# Fitting a minibinder to a Sporomusa spore coat protein

A single phenylalanine supplied the only aromatic ring in this binding site, a mostly helical surface where methionines, leucines and isoleucines mingled with acidic side chains. The target was a spore coat protein from Sporomusa, possibly one domain of it, and its partner was an 87-residue minibinder. All structures and binding effects here were computed, not measured.

The target sequence: MNQTIPNSLTDRDIVMNMLKDSKFALNSMSMALMETTNSQLRDIITNDFMASINEHYALSDLAISKQWYMAYLTPQEQLRNQLLLINQTNNI

The starting binder: DDDIPDLEELADLAEDVLEEMADDDDELTEFAKVQIRRVKNIIEEAIEISDGKDDDGDITPALLSILKKMILQVKNSDSNVKSYYSS

Folding the sequences together gives this model.
């Protein structure tokens, strides 16, 4: 029981799930903007879209800095980061 | 499924989801609540726009479907993660 089996979400789990939700929200808001012709509604959705972009960037930058999110790494960098992740456990 | 709710039904759906999440204050659930509140605000503004407008064609079935999917995706995502850790 005291080994590595968590009873709660890790920080990695939290951020990666936020990223997943953020990606879906951004994709959905871009589609909603394409379906919207009313200028007032466009402004509202645009403002929410911009806020969501900034949130996504903050989460993505955090995940990259913690080596949780490797979408922008070469295969060699991904292998190196896997080794670092094993050695560093629970890094901020 | 194939049913596309109207704006007032979507507002009720968003509020019901927020009420389901009301007792949870962890970071992931708080992030989910922010997403739902944004969608709810879009829906409420759309209701206000439609209520006073001559051109309600701006609120298409496609837009309604997108708004519904946004609410349900956030709800389902939060529930799936918590089911994994609560079982």
């Amino acid at each position: 029981m005291n080994q590595t089996i968590p009873n709660s979400l890790t920080d990695r789990d939290i951020v990666m799930n936020m990223l997943k939700d953020s990606k879906f929200a951004l994709n959905s808001m871009s589609m909603a903007l394409m379906e919207t012709t009313n200028s007032q509604l466009r402004d509202i959705i645009t403002n929410d879209f911009m806020a969501s972009i900034n949130e996504h960037y903050a989460l993505s930058d955090l995940a990259i800095s913690k080596q949780w999110y490797m979408a922008y790494l070469t295969p060699q960098e991904q292998l190196r980061n896997q080794l670092l992740l094993i050695n560093q456990t629970n890094n901020i | 499924d194939d049913d596309i709710p109207d704006l007032e039904e979507l507002a009720d759906l968003a509020e019901d989801v927020l009420e389901e999440m009301a007792d949870d204050d962890d970071e992931l659930t708080e992030f989910a609540k922010v997403q739902i509140r944004r969608v709810k605000n879009i829906i409420e503004e759309a209701i206000e726009i439609s209520d006073g407008k001559d051109d309600d064609g701006d609120i298409t079935p496609a837009l309604l479907s997108i708004l519904k999917k946004m609410i349900l995706q956030v709800k389902n995502s939060d529930s799936n993660v918590k089911s994994y850790y609560s079982s």

Each step made swaps in the running best binder and was judged against it.

## The edges of the interface

We began with Asp58→Ser + Lys69→Leu, and computed binding held steady. The binder's Asp58 had hydrogen-bonded to the target's Thr37 and Asn38, which serine only grazed, while Leu69 settled against the target's Phe24. Neither swap was kept.

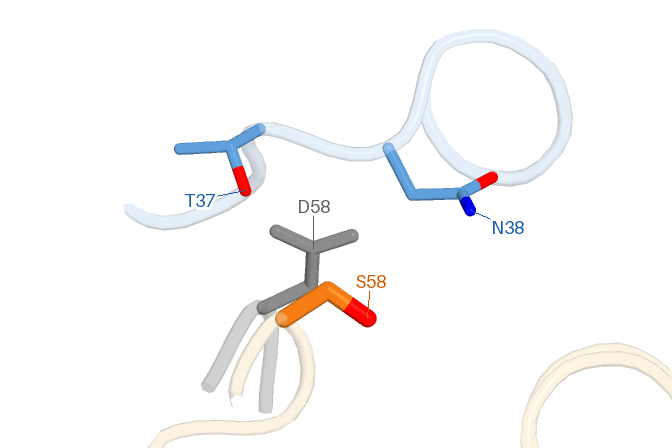
Asp58→Ser beside target Thr37 and Asn38, with the old side chain gray, the new one orange and target residues blue. Throughout, dashed lines are the polar contacts of just the one model drawn; some don't hold up in repeat predictions, and the text doesn't count them.

Val34→Tyr + Lys53→Gln also left computed binding about level. Tyrosine hydrogen-bonded to the target's Glu55, which valine had scarcely reached, and glutamine gave up a faint contact with the target's Asn38. The starting design stayed.

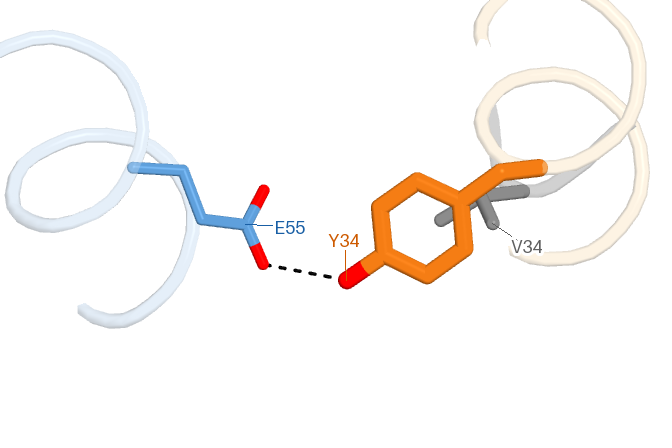
Val34→Tyr beside target Glu55.

## The middle of helices 2 and 3

With Phe31→Ile + Arg38→Phe, computed binding went down sharply. Isoleucine still lay against the target's Met18 and Leu59. Phenylalanine found packing partners, but lost arginine's hydrogen bond to the target's Ser52 and salt bridge to its Glu55. Removing a positive charge from this acidic patch was a plausible cause, though the swaps were not separated.

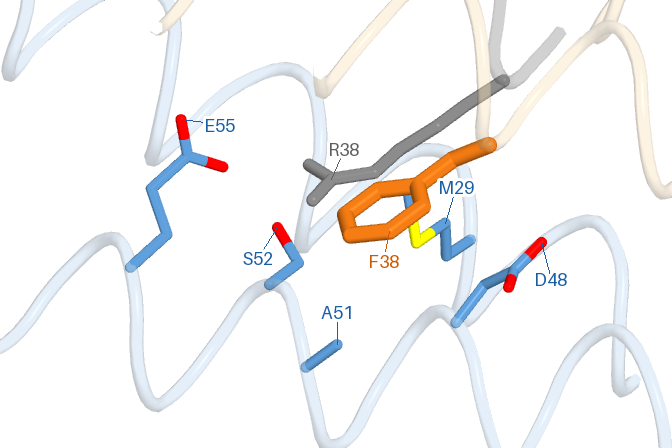
Arg38→Phe among target Met29, Asp48, Ala51, Ser52 and Glu55.

The next step, Gln35→Arg + Glu45→Asp + Ala62→Val + Leu63→Met, was expected to give a much weaker binder. Aspartate and valine kept their predecessors' partners, arginine leaned on the target's Ala25, and methionine reached beyond the target's Ala32 to Glu35 and Thr36. These contacts did not explain the loss.

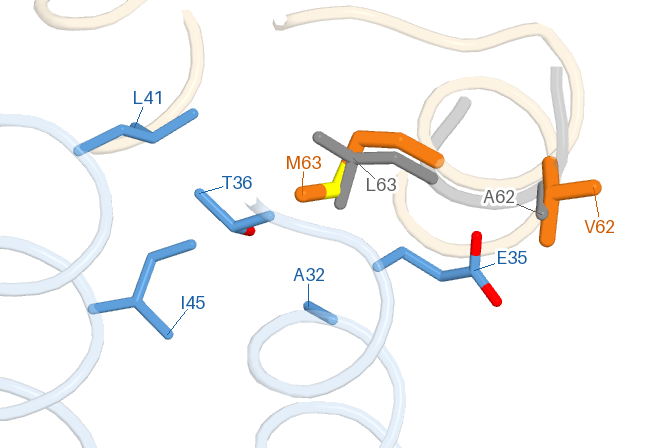
Leu63→Met + Ala62→Val near target Ala32, Glu35 and Thr36.

Leu28→Ser + Phe31→Lys + Arg38→Gly + Ile66→Val sent computed binding far down. The variant could not be placed reliably on the target, so its contacts were unknown. Shrinking or charging three hydrophobic contact residues while removing the arginine probably took away too much of the interface.

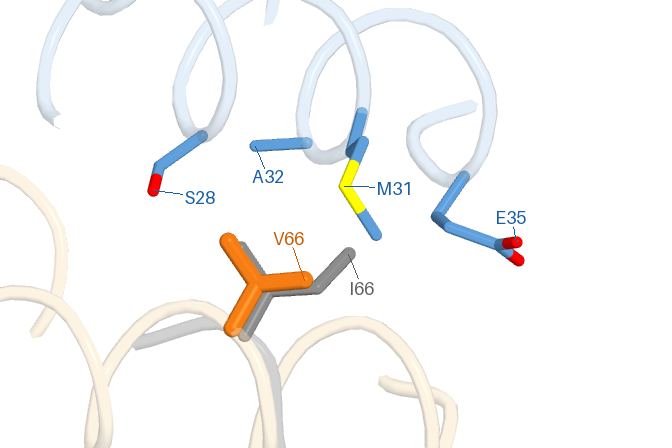
Ile66→Val near target Ser28, Met31, Ala32 and Glu35.

## The hydrophobic patch and the binder's tail

After Ile42→Val + Tyr85→Trp, computed binding was essentially unchanged. Valine still reached the target's Ile45. Tryptophan covered the target's Ser8 and Leu9 without tyrosine's hydrogen bond to Asp13, suggesting that bond was dispensable. The pair was set aside.

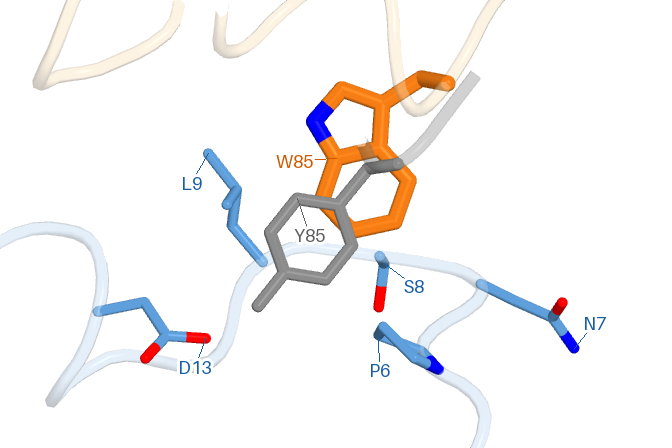
Tyr85→Trp beside target Ser8, Leu9 and Asp13.

Ala46→Lys + Thr60→Ser was expected to make a far weaker binder. The binder's Ala46 had nestled against the target's Leu41. Now the binder sat differently, with lysine at the target's Leu9 and Ile14 and serine hydrogen-bonded to its Asp11. A long, charged side chain probably could not fit where alanine had been.

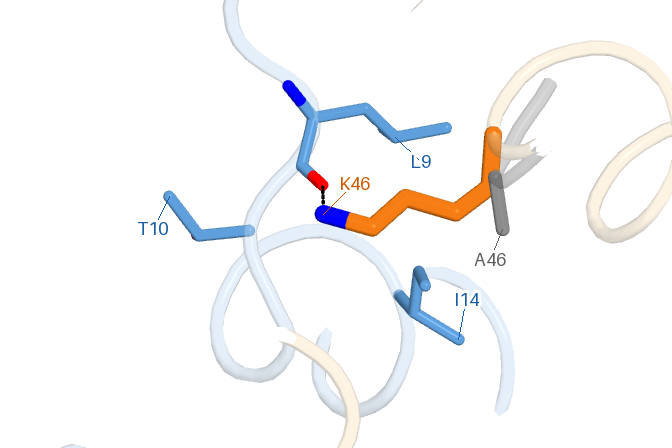
Ala46→Lys near target Leu9, Thr10 and Ile14, with the old binder laid onto the new pose.

Then came Arg38→Tyr + Ile42→Met + Ala46→Val + Ile59→Met, and computed binding dropped steeply. No trustworthy bound arrangement emerged. Losing the salt bridge or crowding the target's Leu41 could each have contributed. The starting design remained the running best.

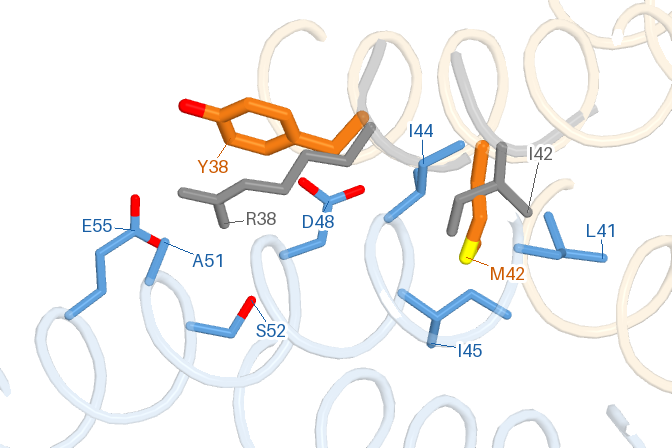
Arg38→Tyr + Ile42→Met near target Ile45, Asp48, Ser52 and Glu55, with the variant laid onto the earlier pose.

## Along helix 3

With Gly52→Ala + Gln73→Tyr, computed binding went up. Glutamine had simply rested on the target's Phe24. Tyrosine kept that contact, added one with the target's Asp21 and hydrogen-bonded to its Lys20. A ring tipped with a hydroxyl seemed well suited to this aromatic and charged surface. Binder position 52 made no lasting target contact either way, although alanine may have steadied helix 2. Both swaps were carried forward.

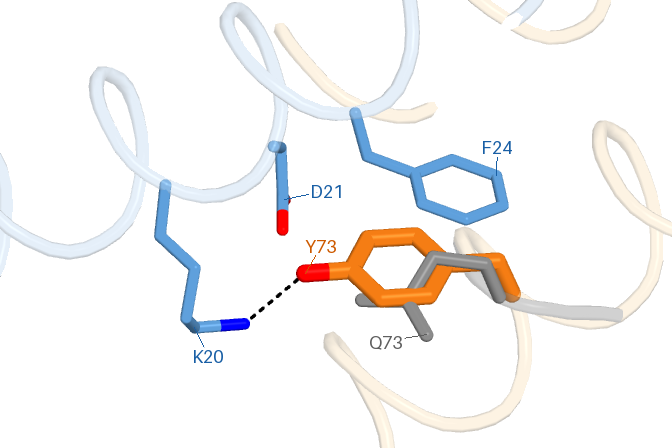
Gln73→Tyr beside target Lys20, Asp21 and Phe24.

On that new running best, Tyr85→Met + Ser87→Gln made little difference to computed binding. Methionine held the target's Leu9 but let go of Ser8, and neither residue at binder position 87 engaged the target. These swaps were left behind.

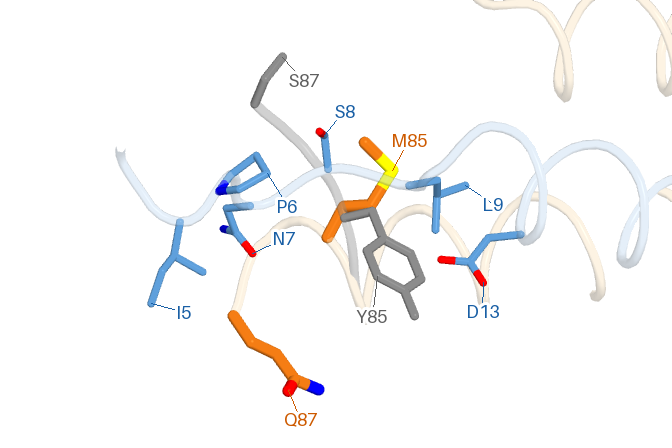
Tyr85→Met + Ser87→Gln near target Ile5 through Leu9 and Asp13.

Ala62→Gly + Ser87→Gln was expected to bind about as well as the running best, and was not adopted. Glycine lost most of alanine's contact with the target's Glu35, while the binder's Thr60 gained a hydrogen bond there, perhaps compensating.

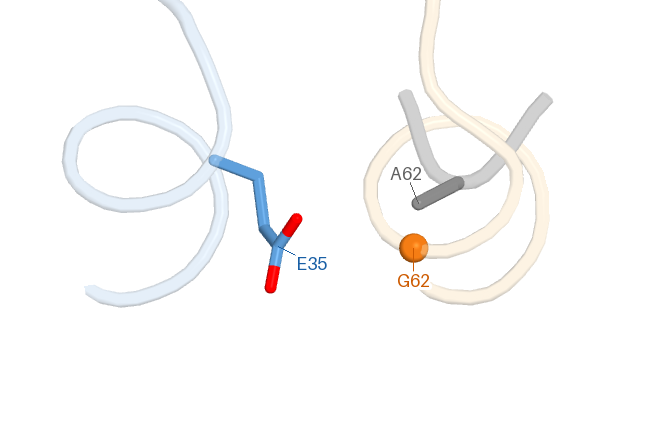
Ala62→Gly beside target Glu35.

## Along helix 2

Asp3→Ala + Leu28→Tyr + Glu45→Leu + Ser87→Gln gave what was expected to be a stronger binder. Where Leu28 had met only the target's Asn17, tyrosine also lay against Met18 and Asp21 and hydrogen-bonded to the latter. Where Glu45 had met the target's Ile44, leucine added Gln40 and Leu41, plausibly a better match for that largely hydrophobic patch. Binder positions 3 and 87 had no stable target contacts, so the other two swaps were the likelier contributors, though neither was tested alone. All four entered the running best.

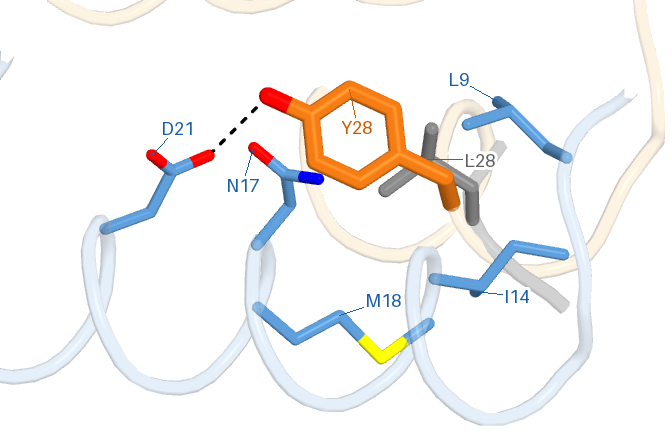
Leu28→Tyr among target Ile14, Asn17, Met18 and Asp21.

Under Arg38→Lys + Asn41→Tyr + Ser65→Ile + Lys69→Leu, computed binding went down. Lysine preserved the bonds to the target's Ser52 and Glu55 but lost arginine's packing against Asp48. Tyrosine gained the target's Ile44, while the binder's Leu45 slipped off the target's Gln40 and Leu41. The other two swaps made little or no contact. Charge alone may not have replaced arginine, but the lost leucine packing offered another explanation.

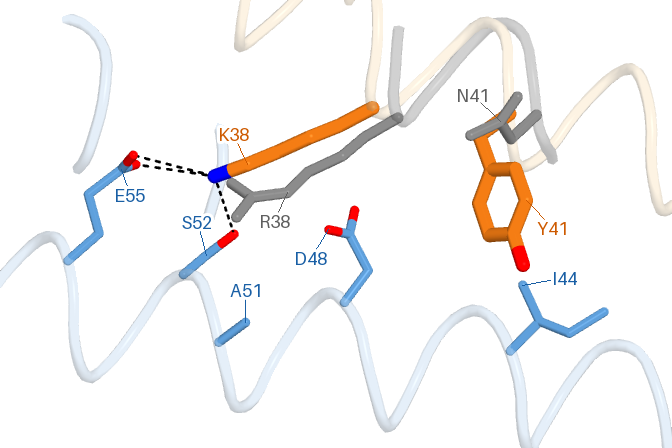
Arg38→Lys + Asn41→Tyr near target Ile44, Asp48, Ser52 and Glu55.

Ile42→Phe + Lys69→Arg + Asn76→Ser + Tyr85→Val left computed binding roughly where it was. Phenylalanine met the target's Ile44 and Ile45, as isoleucine had, and valine retained the target's Leu9 but not Ser8. Arginine only brushed the target, and serine stayed clear. The running best stood.

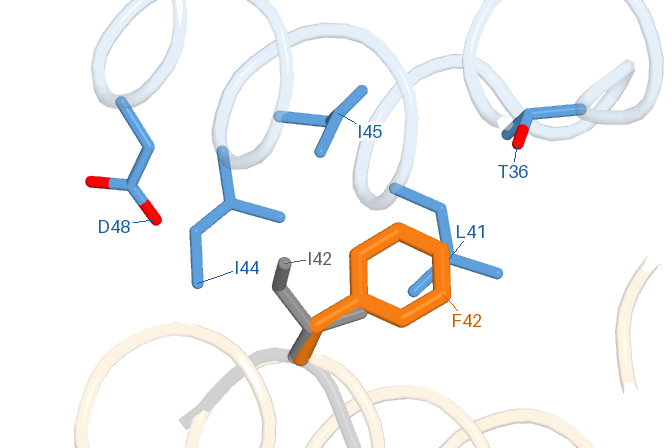
Ile42→Phe near target Leu41, Ile44 and Ile45.

## Around the target's first helix and loop

Tyr28→His + Gln35→Phe + Tyr73→Asp + Tyr85→His drove computed binding down a long way. His28 kept the hydrogen bond to the target's Asp21 but no longer packed against it. Asp73 retained the target's Phe24, lost Lys20 and Asp21, and may have been repelled by that aspartate. Phe35 met the target's Ala25 and Met29, and His85 shifted to its Ile14. No single swap could be blamed.

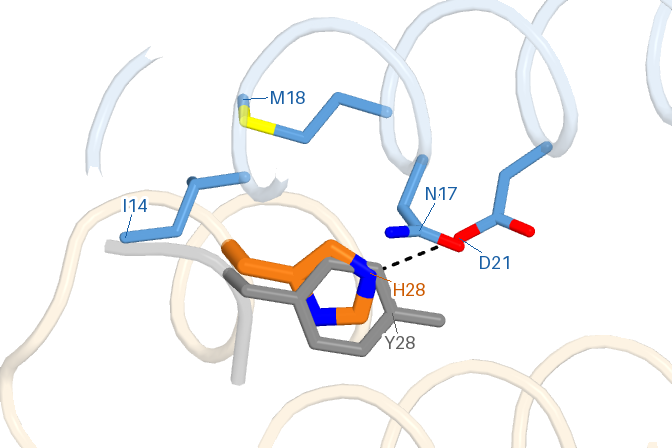
Tyr28→His beside target Ile14, Asn17, Met18 and Asp21.

With Lys69→Gly + Tyr85→Met, computed binding hardly moved. Glycine, like lysine, only skimmed the target's Phe24, and methionine traded the target's Ser8 and Leu9 for Ile14. Both positions appeared tolerant, and neither swap was retained.

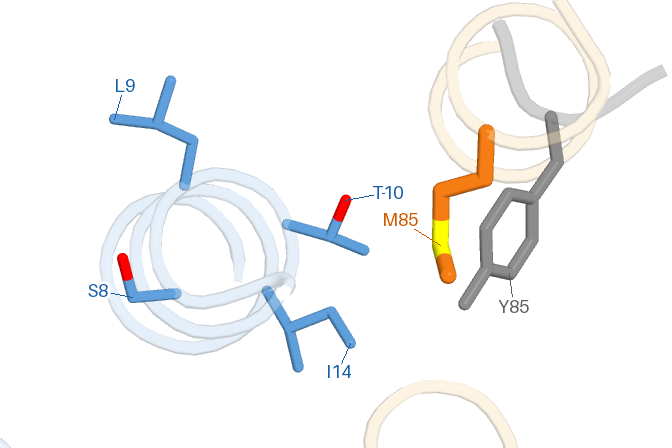
Tyr85→Met near target Ser8, Leu9, Thr10 and Ile14.

## The whole interface

The best design overall carried Asp3→Ala + Leu28→Tyr + Glu45→Leu + Gly52→Ala + Gln73→Tyr + Ser87→Gln. It was expected to be a stronger binder than the start, and its interface was predicted with confidence.

Its sequence: DDAIPDLEELADLAEDVLEEMADDDDEYTEFAKVQIRRVKNIIELAIEISDAKDDDGDITPALLSILKKMILYVKNSDSNVKSYYSQ

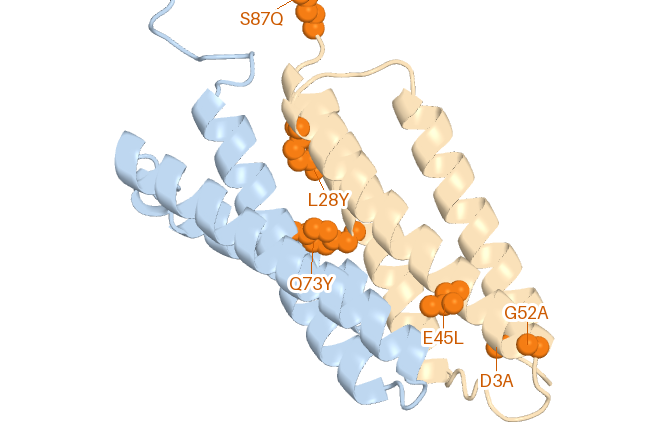
The final complex, with the target pale blue, the binder pale orange and side chains that differ from the start as orange spheres.

So what did this target want? The predictions favored tyrosines at binder positions 28 and 73, combining packing with hydrogen bonds around the target's Lys20, Asp21 and Phe24. They favored arginine at binder position 38, facing the target's Asp48, Ser52 and Glu55, and leucine at 45 beside a small alanine at 46, over the target's Leu41. The binder's Phe31, Ile42, Ile49, Leu63, Ile66 and Met70 supplied further hydrophobic packing, with positions 42 and 85 accepting several nonpolar shapes.

Because swaps always came in groups, the warnings remained inferences. Still, the predictions went against designs that replaced the binder's Arg38, even with lysine, enlarged its Ala46, gave up its Phe31, put a bulky residue at position 35 or placed an acid at position 73.